# Substitutions in a minibinder for the phage PhiH1 repressor

The target is the phage PhiH1 repressor protein, from Halobacteria.

Target sequence: MVPADPSILEFLHSARDPYGDPAILSPSTVSKNVPFGADHVGTRLREDLQDNGLVEQTERGYYRLTPMGDRLMSGEIRPDELSDG

Starting binder: SDEEYNKVVKAGKEKYGDDFDKILEKIGVPEKQKKRVAFVLKIILSKGEDDLAILEAVLKEAAQ

The two are predicted to dock like this:
């Protein structure tokens, strides 16, 4: 676990599709929104974050939180609540 | 490694107290999943999760 990991996860959690599910994002898009470069973000997504089940690759170059990753970052979610992200 | 896992578990107990020990005892983390559980627990400690129900659910899933 490195400093980029919590930041990447926090941003992925904040990004939702119209159904309230985690958005599918590229490392380039994520790197625009966290203080880490696209190559570093891509390495973290592909390796430890995916290998430990917190993100999943939906197609080449695109990632989203898994249900476990979403649950980990949800902290204060109540039944019917809105995301702060 | 067991050394890294034990260090992170110790940090978890210091933050969450005896309830944390009960959670890990209930889950029964398999040896082969200790690396993933340690990684997930580091994230939990970094973000400062206060909800033990979420902590337990995520650690249980990580231990599978």
């Amino acid at each position: 676990m490195v400093p980029a990991d919590p930041s990447i996860l926090e941003f992925l959690h904040s990004a939702r599709d119209p159904y309230g599910d985690p958005a599918i994002l590229s490392p380039s898009t994520v790197s625009k929104n966290v203080p880490f470069g696209a190559d570093h973000v891509g390495t973290r997504l592909r390796e430890d974050l995916q290998d430990n089940g917190l993100v999943e690759q939906t197609e080449r170059g695109y990632y989203r939180l898994t249900p476990m990753g979403d649950r980990l970052m949800s902290g204060e979610i109540r039944p019917d609540e809105l995301s702060d992200g | 490694s067991d050394e890294e896992y034990n260090k992170v578990v110790k940090a978890g107990k210091e933050k969450y107290g005896d309830d944390f020990d009960k959670i890990l005892e209930k889950i029964g983390v398999p040896e082969k999943q200790k690396k993933r559980v340690a990684f997930v627990l580091k994230i939990i400690l970094s973000k400062g999760e206060d909800d033990l129900a979420i902590l337990e659910a995520v650690l249980k899933e990580a231990a599978q």

All structures and changes in binding described here are computed predictions, and none has been checked by experiment.

1. What happens when binder Phe39 goes to Ala and Lys42 to Arg? Both sit in helix 3 against target Met1, and Phe39 also contacts target Asp48, Leu49, Asn52 and Leu54. Prediction: Modelled affinity falls sharply, and no reliable bound arrangement emerges. Losing the broad aromatic contact is the likelier cause, though the two substitutions are not separated.

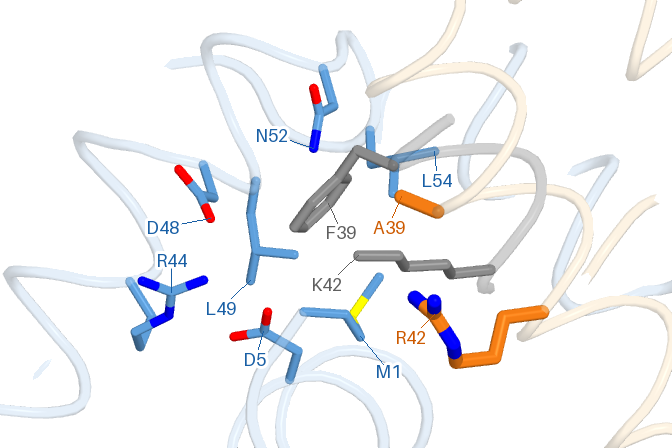
Phe39 to Ala and Lys42 to Arg, with old side chains gray, new ones orange and target residues, including Met1, Leu49 and Leu54, blue. The close-ups each come from a single predicted structure, whose polar contacts are dashed; a bond that most other predictions lack is treated as absent in the text.

2. What about Glu61 to Gln with Ala62 to Leu, in binder helix 4? Glu61 lies against target Met68 and forms a salt bridge with target Arg71, while Ala62 only grazes Met68. Prediction: The candidate underperforms the starting design in silico. Both new residues contact Met68, but that may not repay the lost salt bridge.

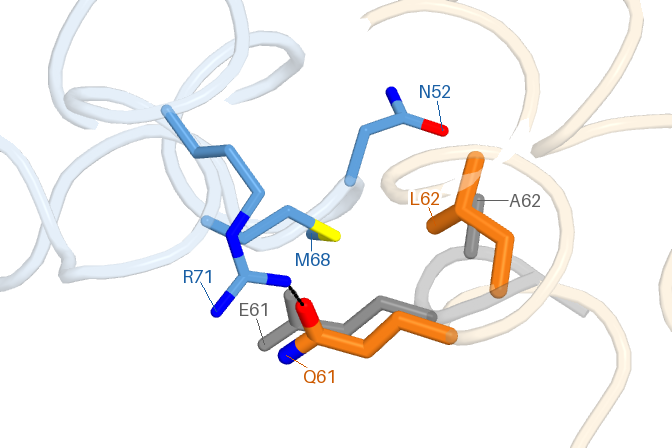
Glu61 to Gln and Ala62 to Leu, with target Asn52, Met68 and Arg71.

3. How does the binder fare with Asp51 to Gln and Glu61 to Asn? Asp51, in a loop, brushes target Gly75, and Glu61 meets target Met68 and Arg71. Prediction: Computed affinity falls. Gln51 makes no lasting contact, and Asn61 keeps only Met68. Giving up the charge pair without new packing is a plausible cost.

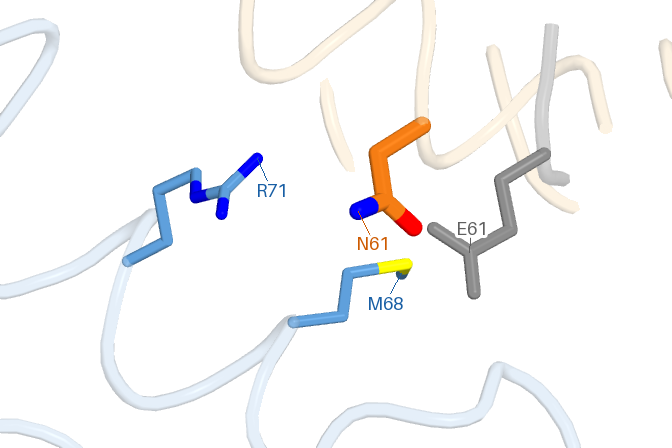
Glu61 to Asn, with target Met68 and Arg71.

4. What follows from Lys42 to Thr and Val58 to Ala? Lys42 touches target Met1, and Val58, in helix 4, rests on target Arg71 and Leu72. Prediction: This pair underperforms in silico. Thr42 still reaches Met1, but Ala58 hardly reaches Leu72, suggesting that the smaller side chain leaves a gap.

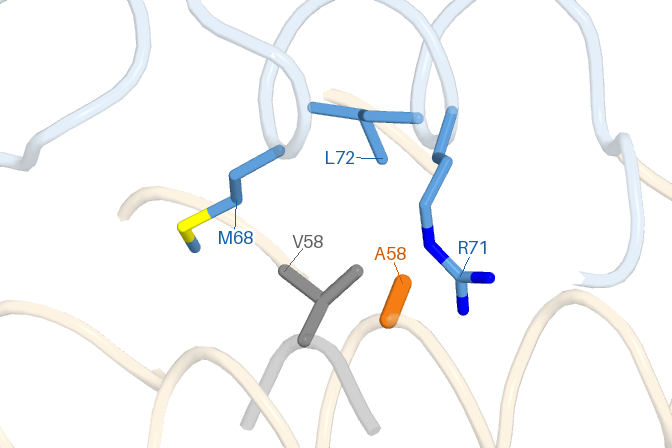
Val58 to Ala, with target Met68, Arg71 and Leu72.

5. What does Glu61 to Met do alone? It replaces the binder glutamate that touches target Met68 and pairs with target Arg71. Prediction: Modelled affinity rises, making this the running best. Met61 loses the salt bridge but lies across target Pro67 and Met68. A long, flexible, nonpolar side chain probably suits this hydrophobic patch better than a charged one.

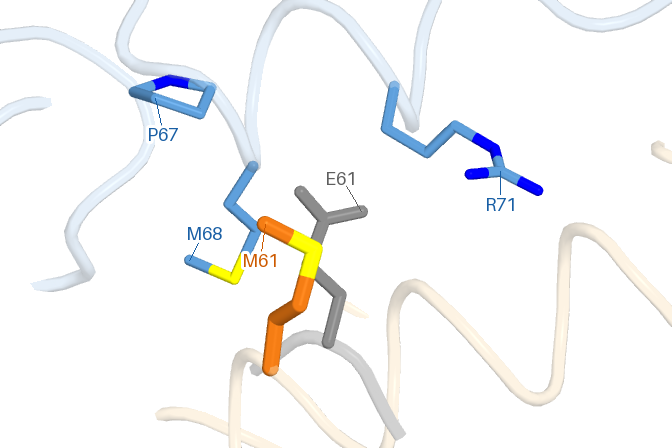
Glu61 to Met, with target Pro67, Met68 and Arg71.

6. What if Met61 now goes to Asp and Ala62 to His? Met61 covers target Pro67 and Met68, and Ala62 skims the latter. Prediction: The candidate underperforms the running best by a wide margin in silico. Asp61 forms salt bridges with target Arg71 and Arg78, and His62 meets Met68, while binder Val58 loses Arg71. The charge pairs apparently cannot replace the nonpolar packing, though His62 may share the blame.

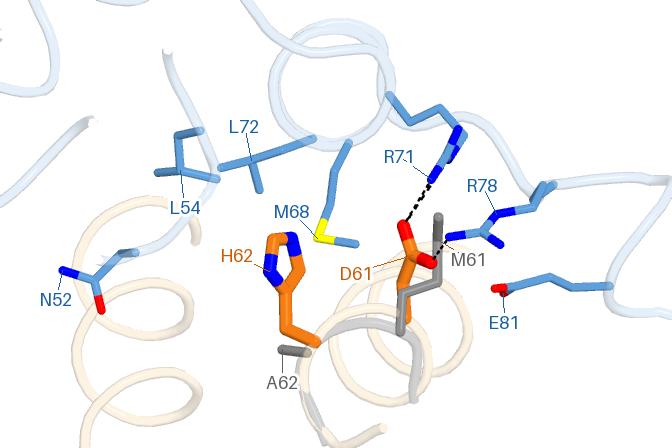
Met61 to Asp and Ala62 to His, with target Met68, Arg71 and Arg78, and the old binder overlaid on the new pose.

7. How do Ala57 to Trp and Ala62 to Gly play out? These helix 4 alanines lightly touch target Arg71 and Met68, respectively. Prediction: Computed affinity falls steeply. Trp57 contacts target Arg71 and Arg78 and hydrogen-bonds to target Glu81, but binder Met61 loses target Pro67. The bulky ring may shift the binder, or glycine may destabilize the helix.

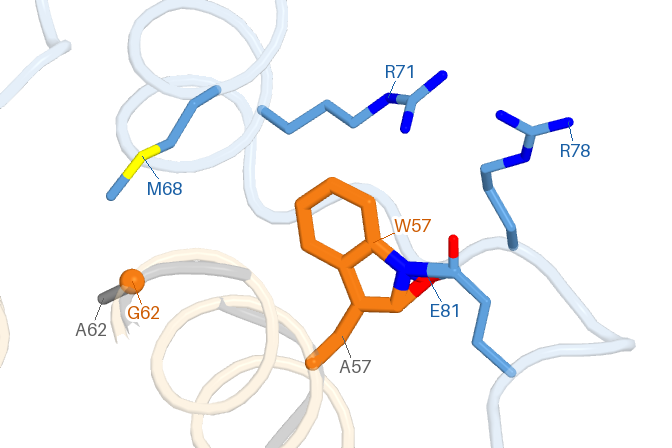
Ala57 to Trp and Ala62 to Gly, with target Arg71, Arg78 and Glu81, and the old binder overlaid on the new pose.

8. What comes of binder Ile43 to Arg and Glu49 to Thr? Ile43, in helix 3, sits among target Met1, Leu9 and Leu72, while the loop residue Glu49 grazes target Gly75. Prediction: The pair underperforms badly in silico, with no dependable docking. Forcing a charge into that hydrophobic cluster is the probable problem.

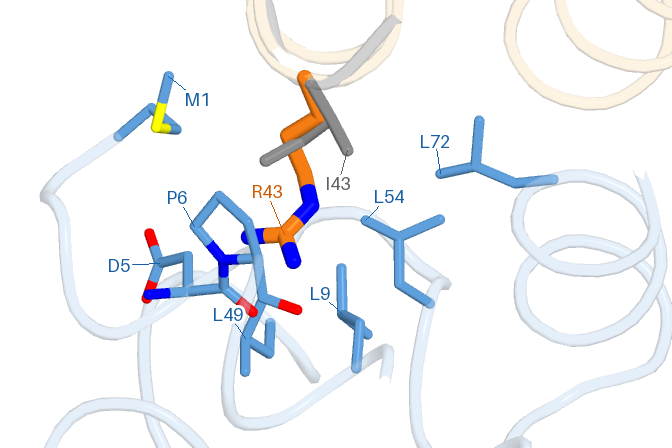
Ile43 to Arg, overlaid on the earlier design's pose, with target Met1, Leu9 and Leu72.

9. What about binder Arg36 to Gln and Ile54 to Lys? Arg36, in helix 3, contacts target Asn52, and Ile54, in helix 4, just reaches target Arg71 and Gly75. Prediction: The candidate outperforms in silico, and both substitutions join Met61 in the running best. Gln36 keeps Asn52 and adds target Met68. Lys54 leans on target Leu72 and hydrogen-bonds to the backbone of target Leu72 and Ser74, at a helix end where exposed carbonyls plausibly welcome a positive charge. Binder Val40 and Met61 also gain target Met68 and Arg71, respectively. Either substitution could be responsible.

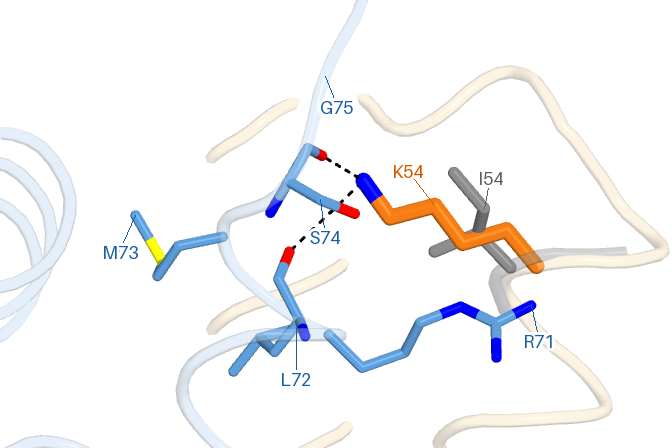
Ile54 to Lys, with target Arg71 through Gly75.

10. What is the effect of Ile43 to Leu with Met61 to Ser? Ile43 contacts target Met1, Leu9 and Leu72, and Met61 spans target Pro67, Met68 and Arg71. Prediction: Modelled affinity falls a long way. Leu43 keeps those partners and adds target Pro6, whereas Ser61 retains only Met68. That points toward the small, polar serine as the liability.

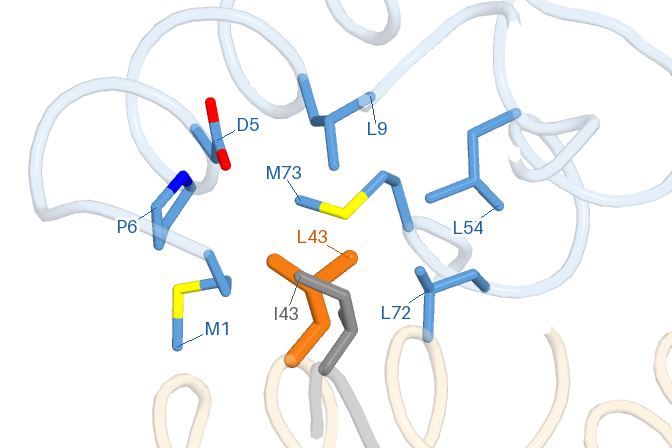
Ile43 to Leu, with target Met1, Pro6, Leu9 and Leu72.

11. How does the binder respond to Phe39 to Tyr and Met61 to Val? Phe39 fits among target Met1, Asp48, Leu49, Asn52 and Leu54, and Met61 meets target Pro67, Met68 and Arg71. Prediction: It underperforms heavily in silico, yielding no trustworthy complex. The added hydroxyl may be hard to bury, and valine is short and less suited to helices, but there are no contacts to settle the matter.

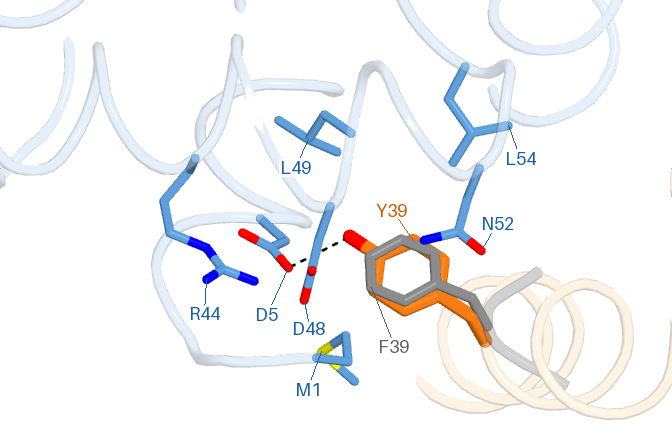
Phe39 to Tyr, with target Met1, Asp48, Leu49, Asn52 and Leu54.

12. What does Val58 to Arg do by itself? The binder valine rests against target Arg71 and Leu72. Prediction: Computed affinity falls sharply. Arg58 contacts Leu72 and hydrogen-bonds to its backbone, but binder Lys54 loses its backbone bonds to target Leu72 and Ser74. The long, positive arginine seems to displace the neighboring lysine.

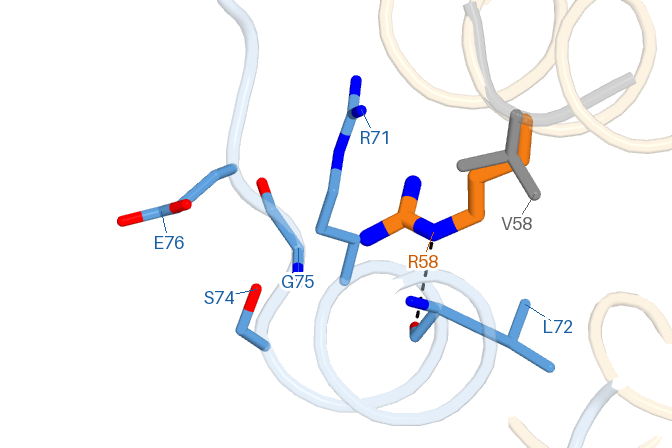
Val58 to Arg, with target Arg71, Leu72 and Ser74, and the old binder overlaid on the new pose.

13. And Lys35 to Glu with Val58 to Ile? Lys35, in helix 3, brushes target Asn52, while Val58 contacts target Arg71 and Leu72. Prediction: This candidate underperforms in silico. Both positions keep their contacts, yet binder Lys54 loses its hydrogen bond to Leu72. Even a little extra bulk at 58 may disturb it, although the charge reversal could also matter.

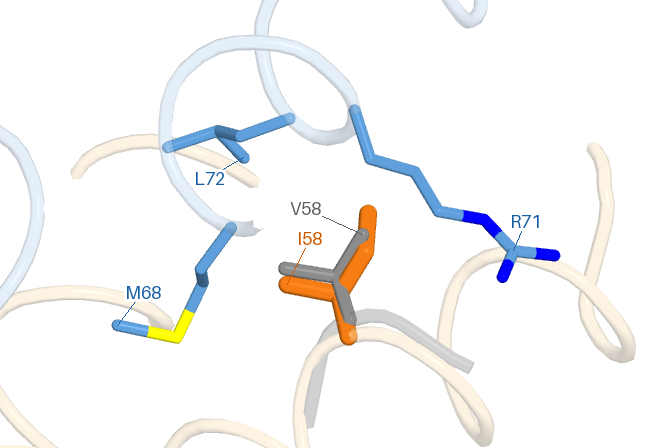
Val58 to Ile, with target Met68, Arg71 and Leu72.

14. What happens when Ile43 to Leu is paired with Ala57 to Glu? Ile43 lies against target Met1, Leu9 and Leu72, and Ala57 scarcely reaches target Arg71. Prediction: Modelled affinity rises, and both substitutions enter the running best. Leu43 again adds target Pro6. Glu57 lies along Arg71 and forms a salt bridge with it, perhaps easing repulsion from binder Lys54, now close by. The credit cannot be divided, but the result adds to the suspicion against Ser61 in candidate 10.

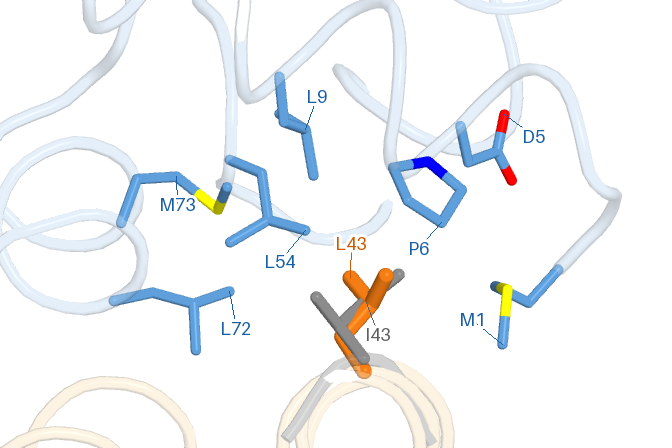
Ile43 to Leu, with target Met1, Pro6, Leu9 and Leu72.

15. What do Lys7 to Ala and Ala53 to Asp bring? These binder residues, in helices 1 and 4, have no stable contact with the target. Prediction: Computed affinity is about level, and the running best stands. Neither new residue engages the target, which probably explains the result, although binder Met61 loses target Pro67.

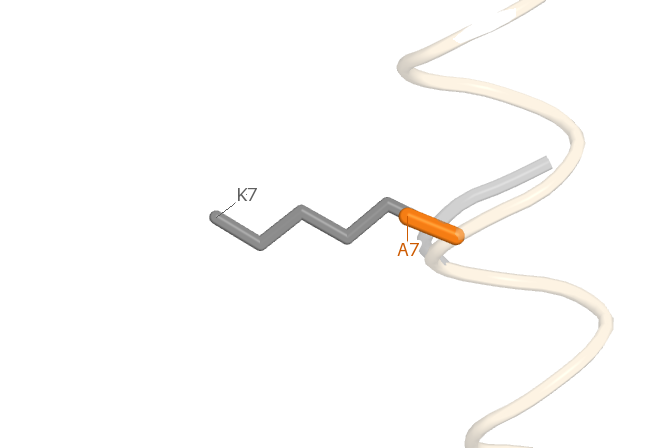
Lys7 to Ala, with no target residue near enough to draw.

16. What about Lys10 to Ala and Lys47 to Leu? Lys10, in helix 1, has no steady partner on the target, and Lys47, in helix 3, touches target Met73. Prediction: Modelled affinity is essentially unchanged, so neither substitution is kept. Ala10 stays out of contact, and Leu47 adds target Leu72 to Met73 without evident benefit.

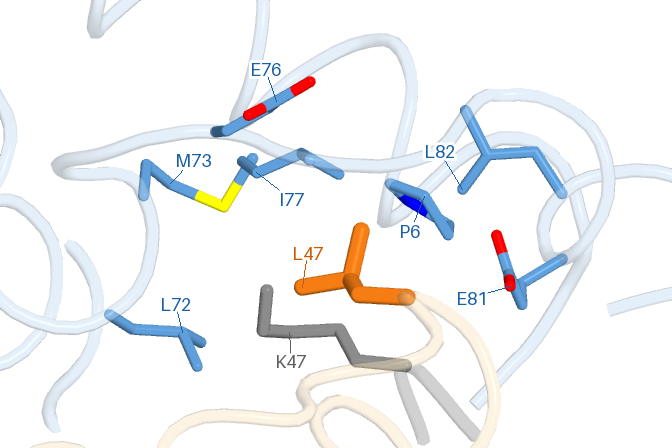
Lys47 to Leu, with target Pro6, Leu72 and Met73.

The best design overall is candidate 14, which far outperforms the start in silico. It carries Arg36 to Gln, Ile43 to Leu, Ile54 to Lys, Ala57 to Glu and Glu61 to Met.

Final binder: SDEEYNKVVKAGKEKYGDDFDKILEKIGVPEKQKKQVAFVLKLILSKGEDDLAKLEEVLKMAAQ

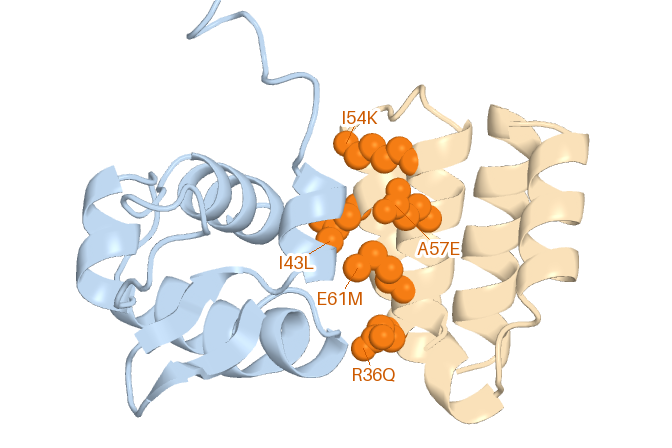
The final complex, with the target pale blue, the binder pale orange and the side chains that differ from the start as orange spheres.

Against this target, the predictions favor a nonpolar face built from binder helices 3 and 4. Phe39 sits against target Met1, Leu49 and Leu54, and Leu43 against target Pro6, Leu9 and Leu72. A compact Val58 covers target Arg71 and Leu72, while Met61, the only gain traced to a single substitution, stretches over target Pro67 and Met68.

Around that face, they favor polar side chains with specific partners: Lys54 for the backbone of target Leu72 and Ser74, Glu57 for target Arg71, and Gln36 beside target Asn52. Each arrived as half of a pair, so its own contribution is uncertain.

The predictions argue most directly against arginine at binder position 58. Paired substitutions also caution against replacing Phe39, putting a charge at 43, resizing Val58, or using short or polar residues at 61. Added salt bridges and hydrogen bonds are not expected to help when they cost existing packing or the backbone bonds of Lys54.